The target is a DUF7673 domain-containing protein.

Target sequence: MWGDAHSPPVQTNKPRKRSMTAKQDSERAALARLIKIAKGDTGQSRRVADFLLAWWNAGSCGSFDLTSLWALDRAIVEDMTVVFGLIGQAGNYPDQLDPALGPEFAAIIAQWRPALAD

Starting nanobody sequence: EVQLVESGGGVVQPGGSLRLSCAASGFTVGDAYMYWYRQAAGIERELIASILSDDFIPYVDSVKGRFTISRDNSENTMYLQMNSLRAEDTGLYYCARLVLDTGGSRDTRFYWGQGTLVTVSS

Predicted complex (target, then binder):
Amino acid sequence: MWGDAHSPPVQTNKPRKRSMTAKQDSERAALARLIKIAKGDTGQSRRVADFLLAWWNAGSCGSFDLTSLWALDRAIVEDMTVVFGLIGQAGNYPDQLDPALGPEFAAIIAQWRPALAD
Amino acid sequence: EVQLVESGGGVVQPGGSLRLSCAASGFTVGDAYMYWYRQAAGIERELIASILSDDFIPYVDSVKGRFTISRDNSENTMYLQMNSLRAEDTGLYYCARLVLDTGGSRDTRFYWGQGTLVTVSS
């Protein structure tokens, strides 16, 4: 019943590949939702921006206070949990993961971190 | 080294138009993330327009359809065309460049011009 399906597909073709693709799509959808929220003008938008920008560069853009999660809608916290896992597994900055994210993060930085020039 | 110099501000009646210029030196405008901000008296600077790639040019809602950001690489200059101006558009207008070091340091910093004053009044 189990086992015998190993030969061809493989695994290879890897079911896991499809699973990983679906997982990757889900992760990128969560990230896209967070980016859209970060471009808003609310307190939740600021907290989501703080989270994303800590991934960009905590030294220059600030770190993220974990207790900020207490002031976010559950759906946002769920998306942040997904993206937190993505960050941990990828080991890449956003623009290295996808060059199209460079301009997206440049927009968030310009809205929430204009004082970086001191 | 990096310098941004705004010009083109002035006094204009409501409904009028102005074109602001941001002359850049020390870098190529076509390769940079660049922005226009404005600051009314007593208020923090507000981002109003960005040119982040040829296909990604976001505006805040209050200026959409009235303001157009553009750049001319041969003159190394960014522009802000402002049409249908309103009293609430009065303020000091700054151009800015964001530097993102995508290499080892990941440094992130802005360079600012001195600002050019726009006054919309009857």
């Amino acid at each position: 019943m189990w086992g015998d399906a190993h030969s061809p597909p493989v695994q290879t073709n890897k079911p896991r590949k499809r699973s990983m693709t679906a997982k990757q799509d889900s992760e990128r959808a969560a990230l896209a939702r967070l980016i859209k929220i970060a471009k808003g003008d609310t307190g939740q938008s600021r907290r989501v921006a703080d989270f994303l920008l800590a991934w960009w560069n905590a030294g220059s853009c600030g770190s993220f206070d974990l207790t900020s999660l207490w002031a976010l809608d559950r759906a946002i916290v769920e998306d942040m949990t997904v993206v937190f896992g993505l960050i941990g597994q990828a080991g890449n900055y956003p623009d290295q993961l996808d060059p199209a994210l460079g301009p997206e993060f440049a927009a968030i930085i310009a809205q929430w971190r204009p004082a970086l020039a001191d | 080294e990096v310098q941004l110099v705004e010009s083109g501000g002035g006094v204009v009646q409501p409904g009028g138009s102005l074109r602001l210029s941001c002359a850049a030196s020390g870098f190529t405008v076509g390769d940079a993330y660049m922005y226009w901000y404005r600051q009314a008296a007593g208020i923090e600077r507000e981002l109003i327009a960005s040119i982040l790639s040829d296909d990604f040019i976001p505006y805040v809602d209050s200026v959409k359809g009235r303001f157009t950001i553009s750049r001319d690489n041969s003159e190394n200059t960014m522009y802000l065309q402002m049409n249908s101006l309103r009293a609430e558009d009065t303020g000091l207008y700054y151009c800015a460049r964001l530097v993102l070091d995508t290499g080892g340091s990941r440094d992130t910093r802005f360079y600012w011009g001195q600002g050019t004053l726009v006054t919309v009044s009857s």

Every structure and effect described here comes from computational prediction, and none was measured.

The first design changed binder arginine 106 to histidine in CDR3. The arginine had contacted target Asn57 and Tyr93 and formed a salt bridge with Asp95. The mutant outperformed the start in silico and became the baseline. Histidine packed against target Trp56 and Tyr93 and hydrogen-bonded to Asp95, suggesting that a compact polar ring suited this partly aromatic, partly acidic patch.

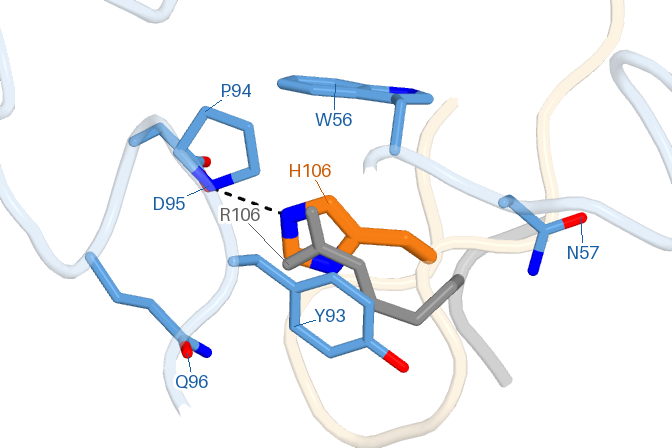
Arginine 106 (gray) to histidine (orange), with target residues including Trp56, Tyr93 and Asp95 in blue. The close-ups each come from a single predicted structure, whose polar contacts are dashed; only those that persist from model to model count as bonds in the text.

In CDR1, mutating tyrosine 33 to lysine replaced a ring that lay against target Gly102, Pro103 and Ala106. This was predicted to be strongly deleterious. The binder could not be placed reliably, leaving the new contacts unknown, but a flexible, charged chain probably covered that nonpolar surface poorly.

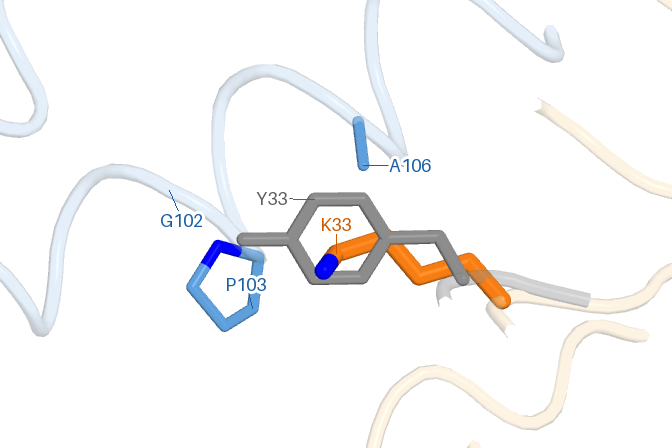
Tyrosine 33 to lysine, with target Gly102, Pro103 and Ala106.

Also in CDR1, tyrosine 35 to phenylalanine altered a residue that touched target Ala110 and hydrogen-bonded to the Ala106 backbone. Predicted to be beneficial, the mutation joined the baseline. Phenylalanine kept the Ala110 contact without the bond, and the binder's CDR3 gained contacts with target Trp56. The hydroxyl may have cost more to bury than its bond repaid.

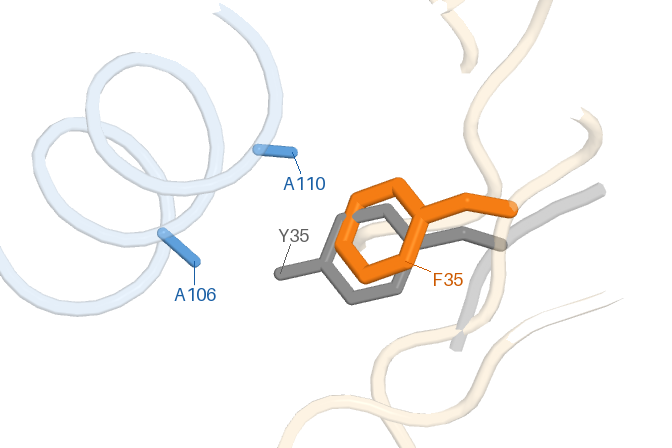
Tyrosine 35 to phenylalanine, with target Ala106 and Ala110.

Next came binder histidine 106 to serine, at a position engaging target Trp56, Tyr93 and Asp95. In silico, this design fell far below the baseline. Serine only grazed target Asn57, presumably being too short to span the patch.

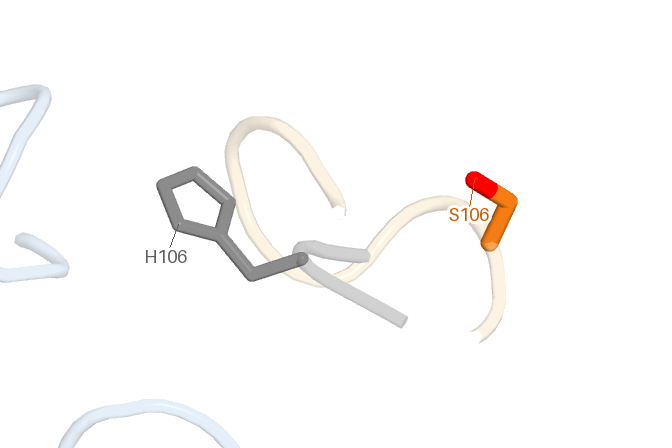
Histidine 106 to serine, with the old binder overlaid on the new pose and no target residue near enough to draw.

The CDR3 mutation serine 105 to proline involved a residue whose backbone hydrogen-bonded to target Asn57 and Tyr93. The design underperformed in silico. Proline kept the Asn57 bond but merely rested against Tyr93, plausibly because it lacks an amide hydrogen and restricts backbone geometry.

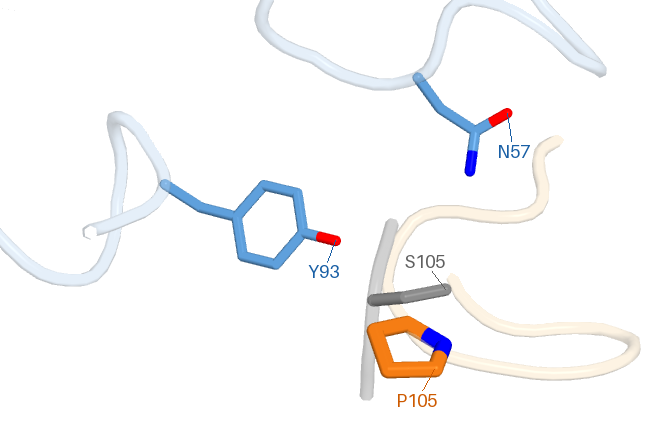
Serine 105 to proline, with target Asn57 and Tyr93.

Changing binder histidine 106 to asparagine exchanged the ring beside target Trp56, Tyr93 and Asp95 for an amide. The predicted effect was severely deleterious. Asparagine held no stable contact, although binder Asp101 gained backbone bonds to target Trp56 and Asn57. Hydrogen-bonding ability alone was apparently insufficient here.

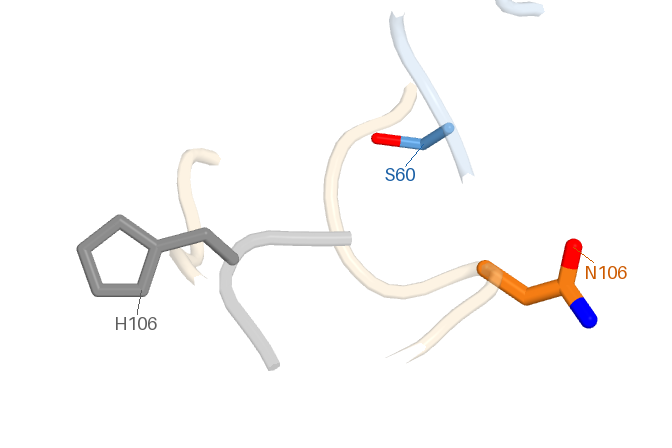
Histidine 106 to asparagine, with target Ser60 and the old binder overlaid on the new pose.

Another CDR3 design took leucine 100 to glutamine, where leucine had leaned on target Trp56. It was predicted to be neutral and was not kept. Glutamine touched the same tryptophan, so that contact seemed not to require a purely nonpolar partner.

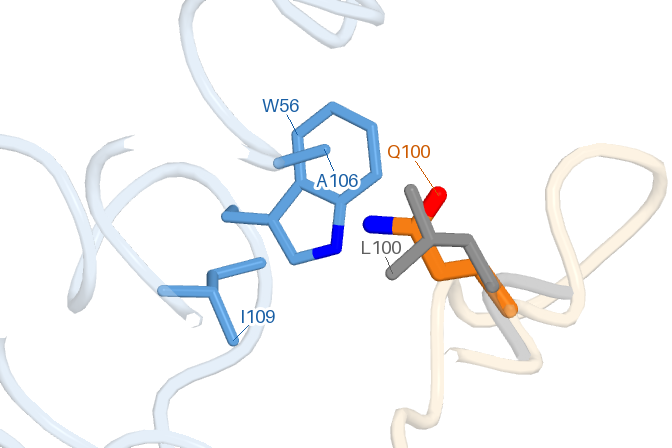
Leucine 100 to glutamine, with target Trp56, Ala106 and Ile109.

With binder histidine 106 to glutamine, a longer amide replaced the ring contacting target Trp56, Tyr93 and Asp95. This design underperformed by a wide margin in silico. Glutamine only brushed target Asn57 and Tyr93, while binder Thr108 lost its contacts with target Ser60 and Cys61, suggesting that histidine also helped seat the surrounding loop.

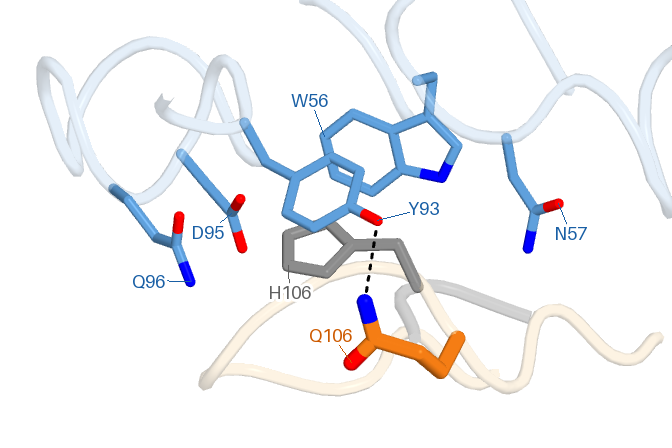
Histidine 106 to glutamine, with target Trp56, Asn57, Tyr93 and Asp95.

Binder serine 105 to lysine placed a charge on a residue bonded through its backbone to target Asn57 and Tyr93. The prediction was essentially unchanged, and serine stayed. Both bonds survived, consistent with the main chain mattering more here than the side chain.

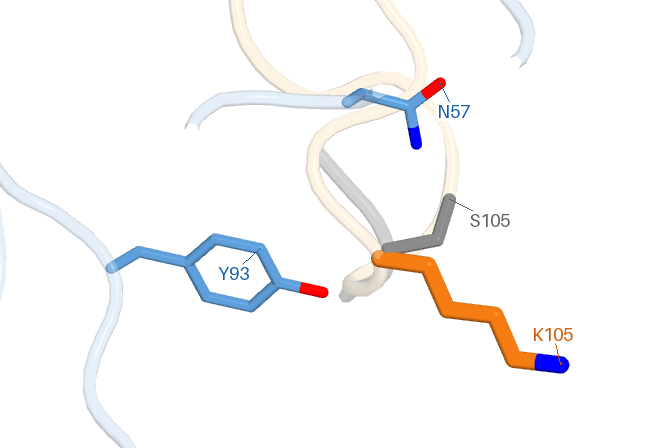
Serine 105 to lysine, with target Asn57 and Tyr93.

Near the beginning of CDR3, leucine 98 to methionine changed a side chain packed against Ala106 and Ile109 on a target helix. The mutation was predicted to be deleterious. Methionine retained both contacts and added target Ala110, but binder Thr108 lost target Cys61. The longer, more flexible chain may have disturbed nearby packing.

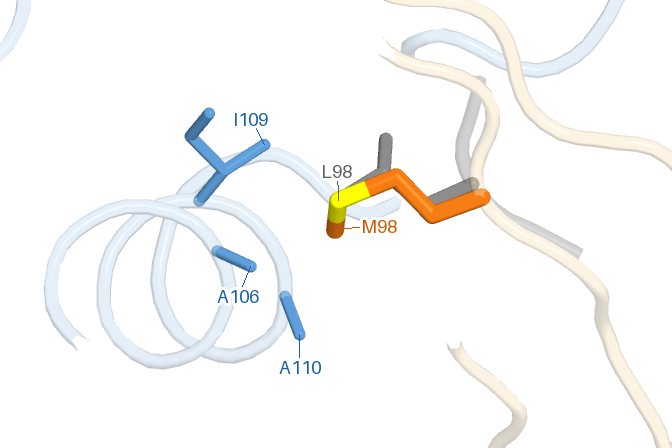
Leucine 98 to methionine, with target Ala106, Ile109 and Ala110.

Binder histidine 106 to tyrosine put a different ring at the position touching target Trp56, Tyr93 and Asp95. In silico, the result greatly underperformed the baseline. Tyrosine made only glancing contact with target Asn57. Aromatic character was apparently not enough, and the larger ring may not have fitted.

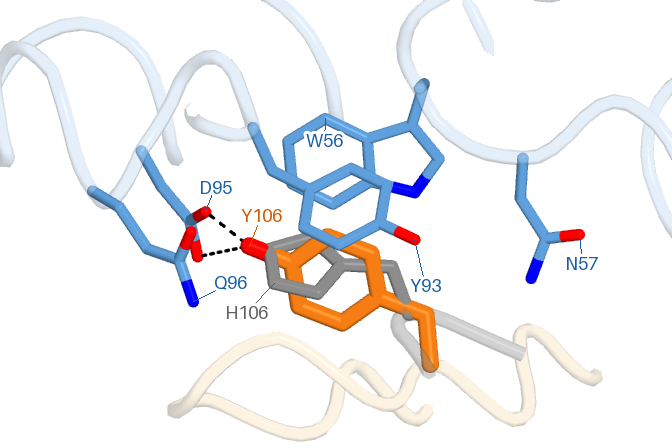
Histidine 106 to tyrosine, with target Trp56, Asn57, Tyr93 and Asp95.

In CDR3, aspartate 107 to glutamine removed the charge from a residue that lightly touched target Asn57 and Ser60. The design matched the baseline in silico and was set aside. Glutamine's contacts were equally faint, which probably explained the indifference.

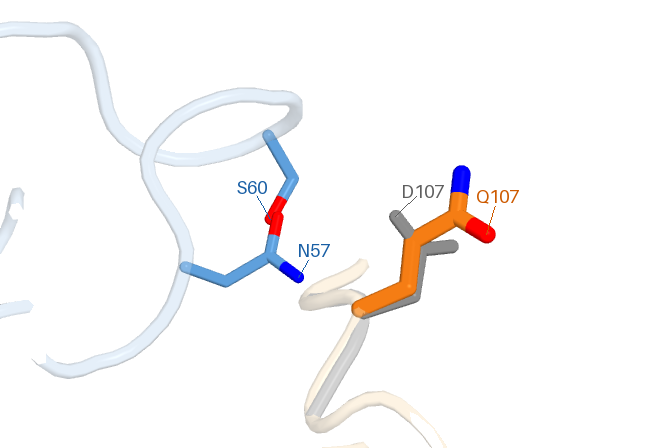
Aspartate 107 to glutamine, with target Asn57 and Ser60.

The following design changed binder tyrosine 33 to serine, where the ring had covered target Pro103 and Ala106. A strongly deleterious effect was predicted. Serine scarcely reached Ala106, and Phe56 in the binder's CDR2 lost target Pro103 and Glu104. The tyrosine likely both supplied a broad packing surface and supported its aromatic neighbor.

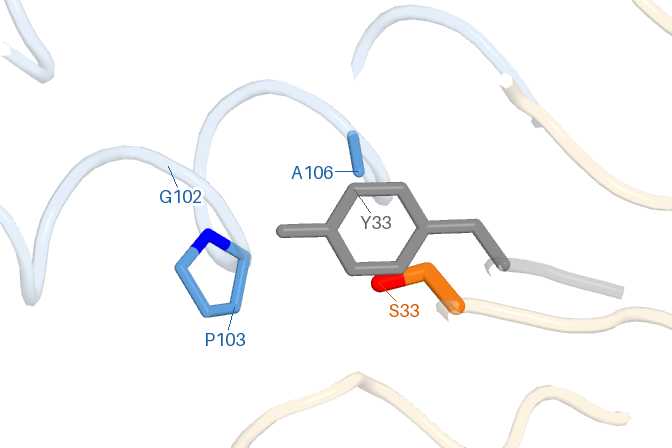
Tyrosine 33 to serine, with target Gly102, Pro103 and Ala106.

Mutating binder serine 105 to glycine removed the side chain from a residue with backbone bonds to target Asn57 and Tyr93. The baseline outperformed this design in silico. Only the Asn57 bond remained, as with proline. Glycine's extra freedom may have let the loop drift from the geometry that serine and lysine maintained.

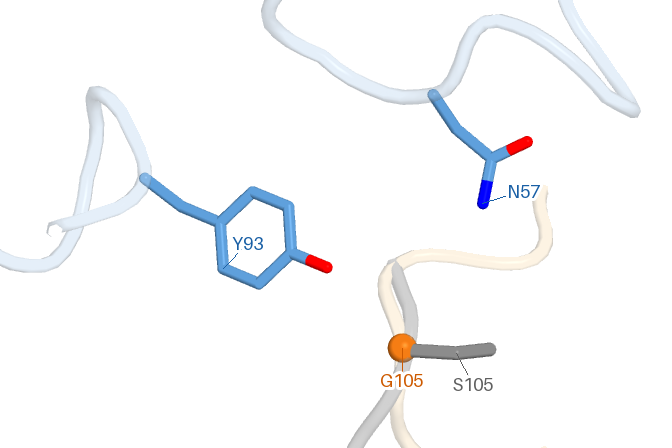
Serine 105 to glycine, with target Asn57 and Tyr93.

Binder histidine 106 to aspartate introduced an acid where the ring had met target Trp56, Tyr93 and Asp95. It was predicted to be highly deleterious. Aspartate formed no persistent contact. Repulsion from target Asp95 may have contributed, although neutral asparagine fared similarly, pointing to the loss of histidine's fit as the shared cause.

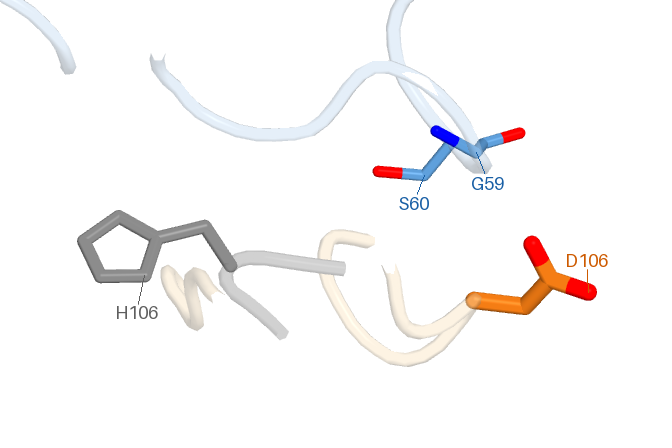
Histidine 106 to aspartate, with target Gly59 and Ser60 and the old binder overlaid on the new pose.

Further along CDR3, threonine 108 to proline replaced a residue that hydrogen-bonded to target Trp56 and Ser60 and touched Cys61 and Ile109. This design outperformed the baseline in silico and took its place. Proline gave up those bonds and nestled among target Trp56, Cys61, Ile109 and Leu116. Binder Leu100 also gained a backbone bond to target Trp56 and contacts with Gly102 and Ala106. The nonpolar ring probably suited this hydrophobic patch and may have steadied the loop.

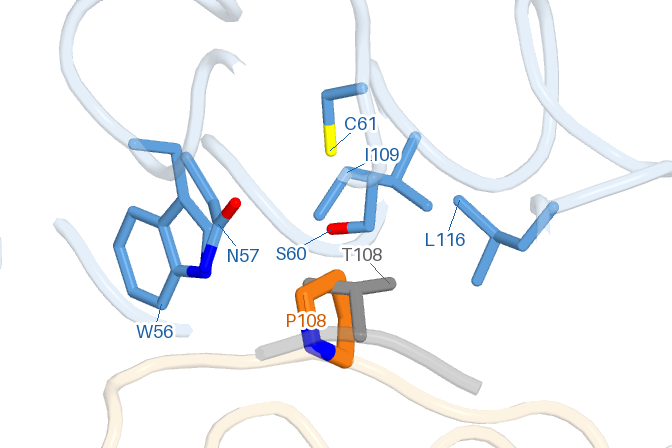
Threonine 108 to proline, with target Trp56, Ser60, Cys61, Ile109 and Leu116.

On this baseline, binder histidine 106 to arginine restored the starting residue. Histidine had packed against target Trp56 and Tyr93, with hydrogen bonds to Trp56, Asn57 and Asp95. The reversal was predicted to be deleterious. Arginine reached all the same partners and formed a salt bridge with Asp95, so the contacts did not explain the decline.

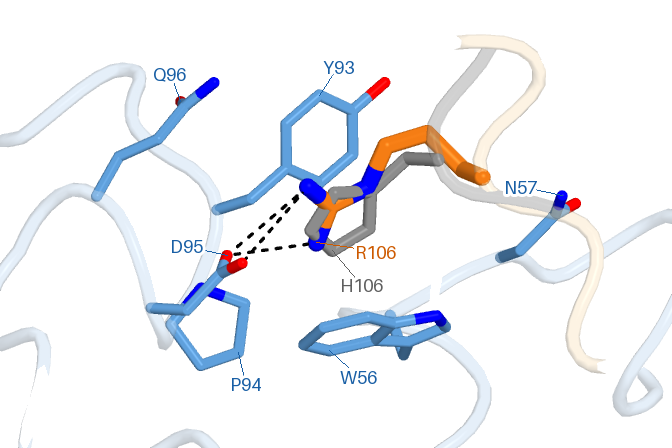
Histidine 106 to arginine, with target Trp56, Asn57, Tyr93 and Asp95.

Binder aspartate 107 to threonine changed a side chain that by now hydrogen-bonded to target Ser60. The predicted effect was neutral, leaving the baseline in place. Threonine bonded to target Asn57 instead, perhaps an even trade between polar contacts.

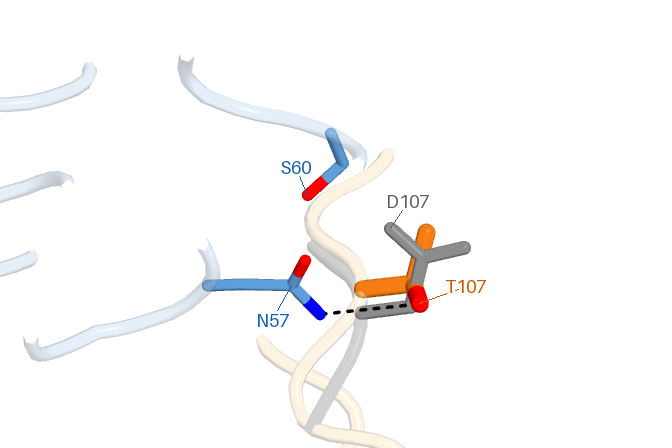
Aspartate 107 to threonine, with target Asn57 and Ser60.

Binder leucine 100 to isoleucine moved the branch point of a residue that touched target Trp56, Gly102 and Ala106 and bonded to Trp56 through its backbone. In silico, the mutant underperformed. Isoleucine kept only the packing against Trp56, and binder Pro108 lost its contact with that target residue. Branching beside the backbone may have shifted the loop.

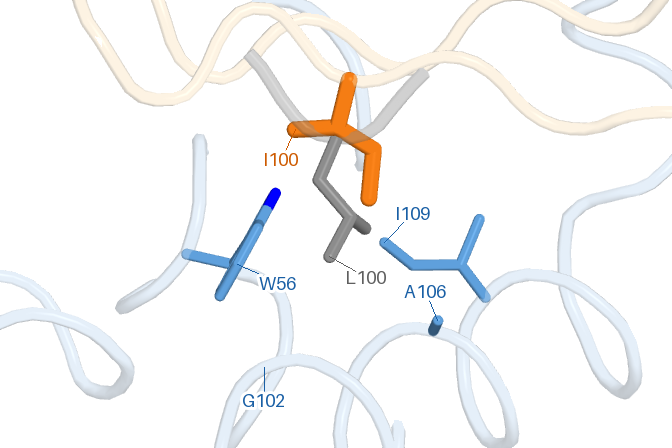
Leucine 100 to isoleucine, with target Trp56, Gly102, Ala106 and Ile109.

The best design overall combined tyrosine 35 to phenylalanine, arginine 106 to histidine and threonine 108 to proline. It far outperformed the start in silico, and its interface was predicted with confidence.

Final nanobody sequence: EVQLVESGGGVVQPGGSLRLSCAASGFTVGDAYMFWYRQAAGIERELIASILSDDFIPYVDSVKGRFTISRDNSENTMYLQMNSLRAEDTGLYYCARLVLDTGGSHDPRFYWGQGTLVTVSS

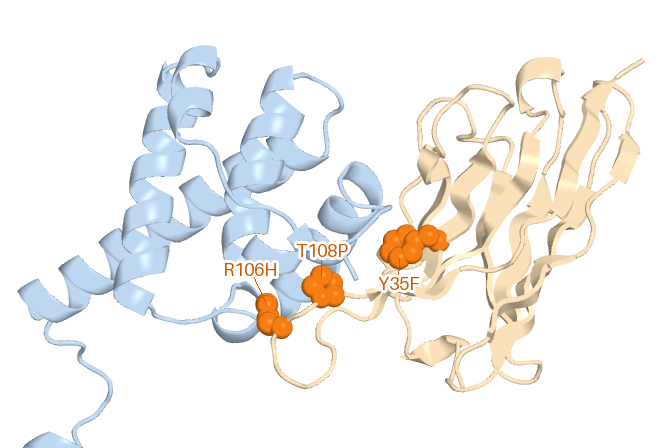
The final complex, with the target pale blue, the binder pale orange and the side chains that differ from the start as orange spheres.

Against the target helix bearing Pro103, Ala106, Ile109 and Ala110, the predictions favored aromatic and nonpolar binder residues: tyrosine at 33 over lysine or serine, phenylalanine at 35 over tyrosine, and leucine at 98 over methionine. Binder Tyr37, Leu47, Leu52, Phe56 and Phe110 also lined this surface but were never varied.

Around target Trp56, Tyr93 and Asp95, the predictions favored histidine at binder position 106, a small ring able both to pack and to hydrogen-bond. Arginine ranked lower, and serine, asparagine, glutamine, aspartate and tyrosine far lower. Proline was preferred to threonine at binder position 108, facing target Cys61, Ile109 and Leu116.

Elsewhere in CDR3, the predictions allowed some latitude: glutamine or threonine at 107, lysine at 105 and, before Pro108 was introduced, glutamine at 100. They argued against proline or glycine at 105 and isoleucine at 100, each of which cost the loop backbone hydrogen bonding to the target.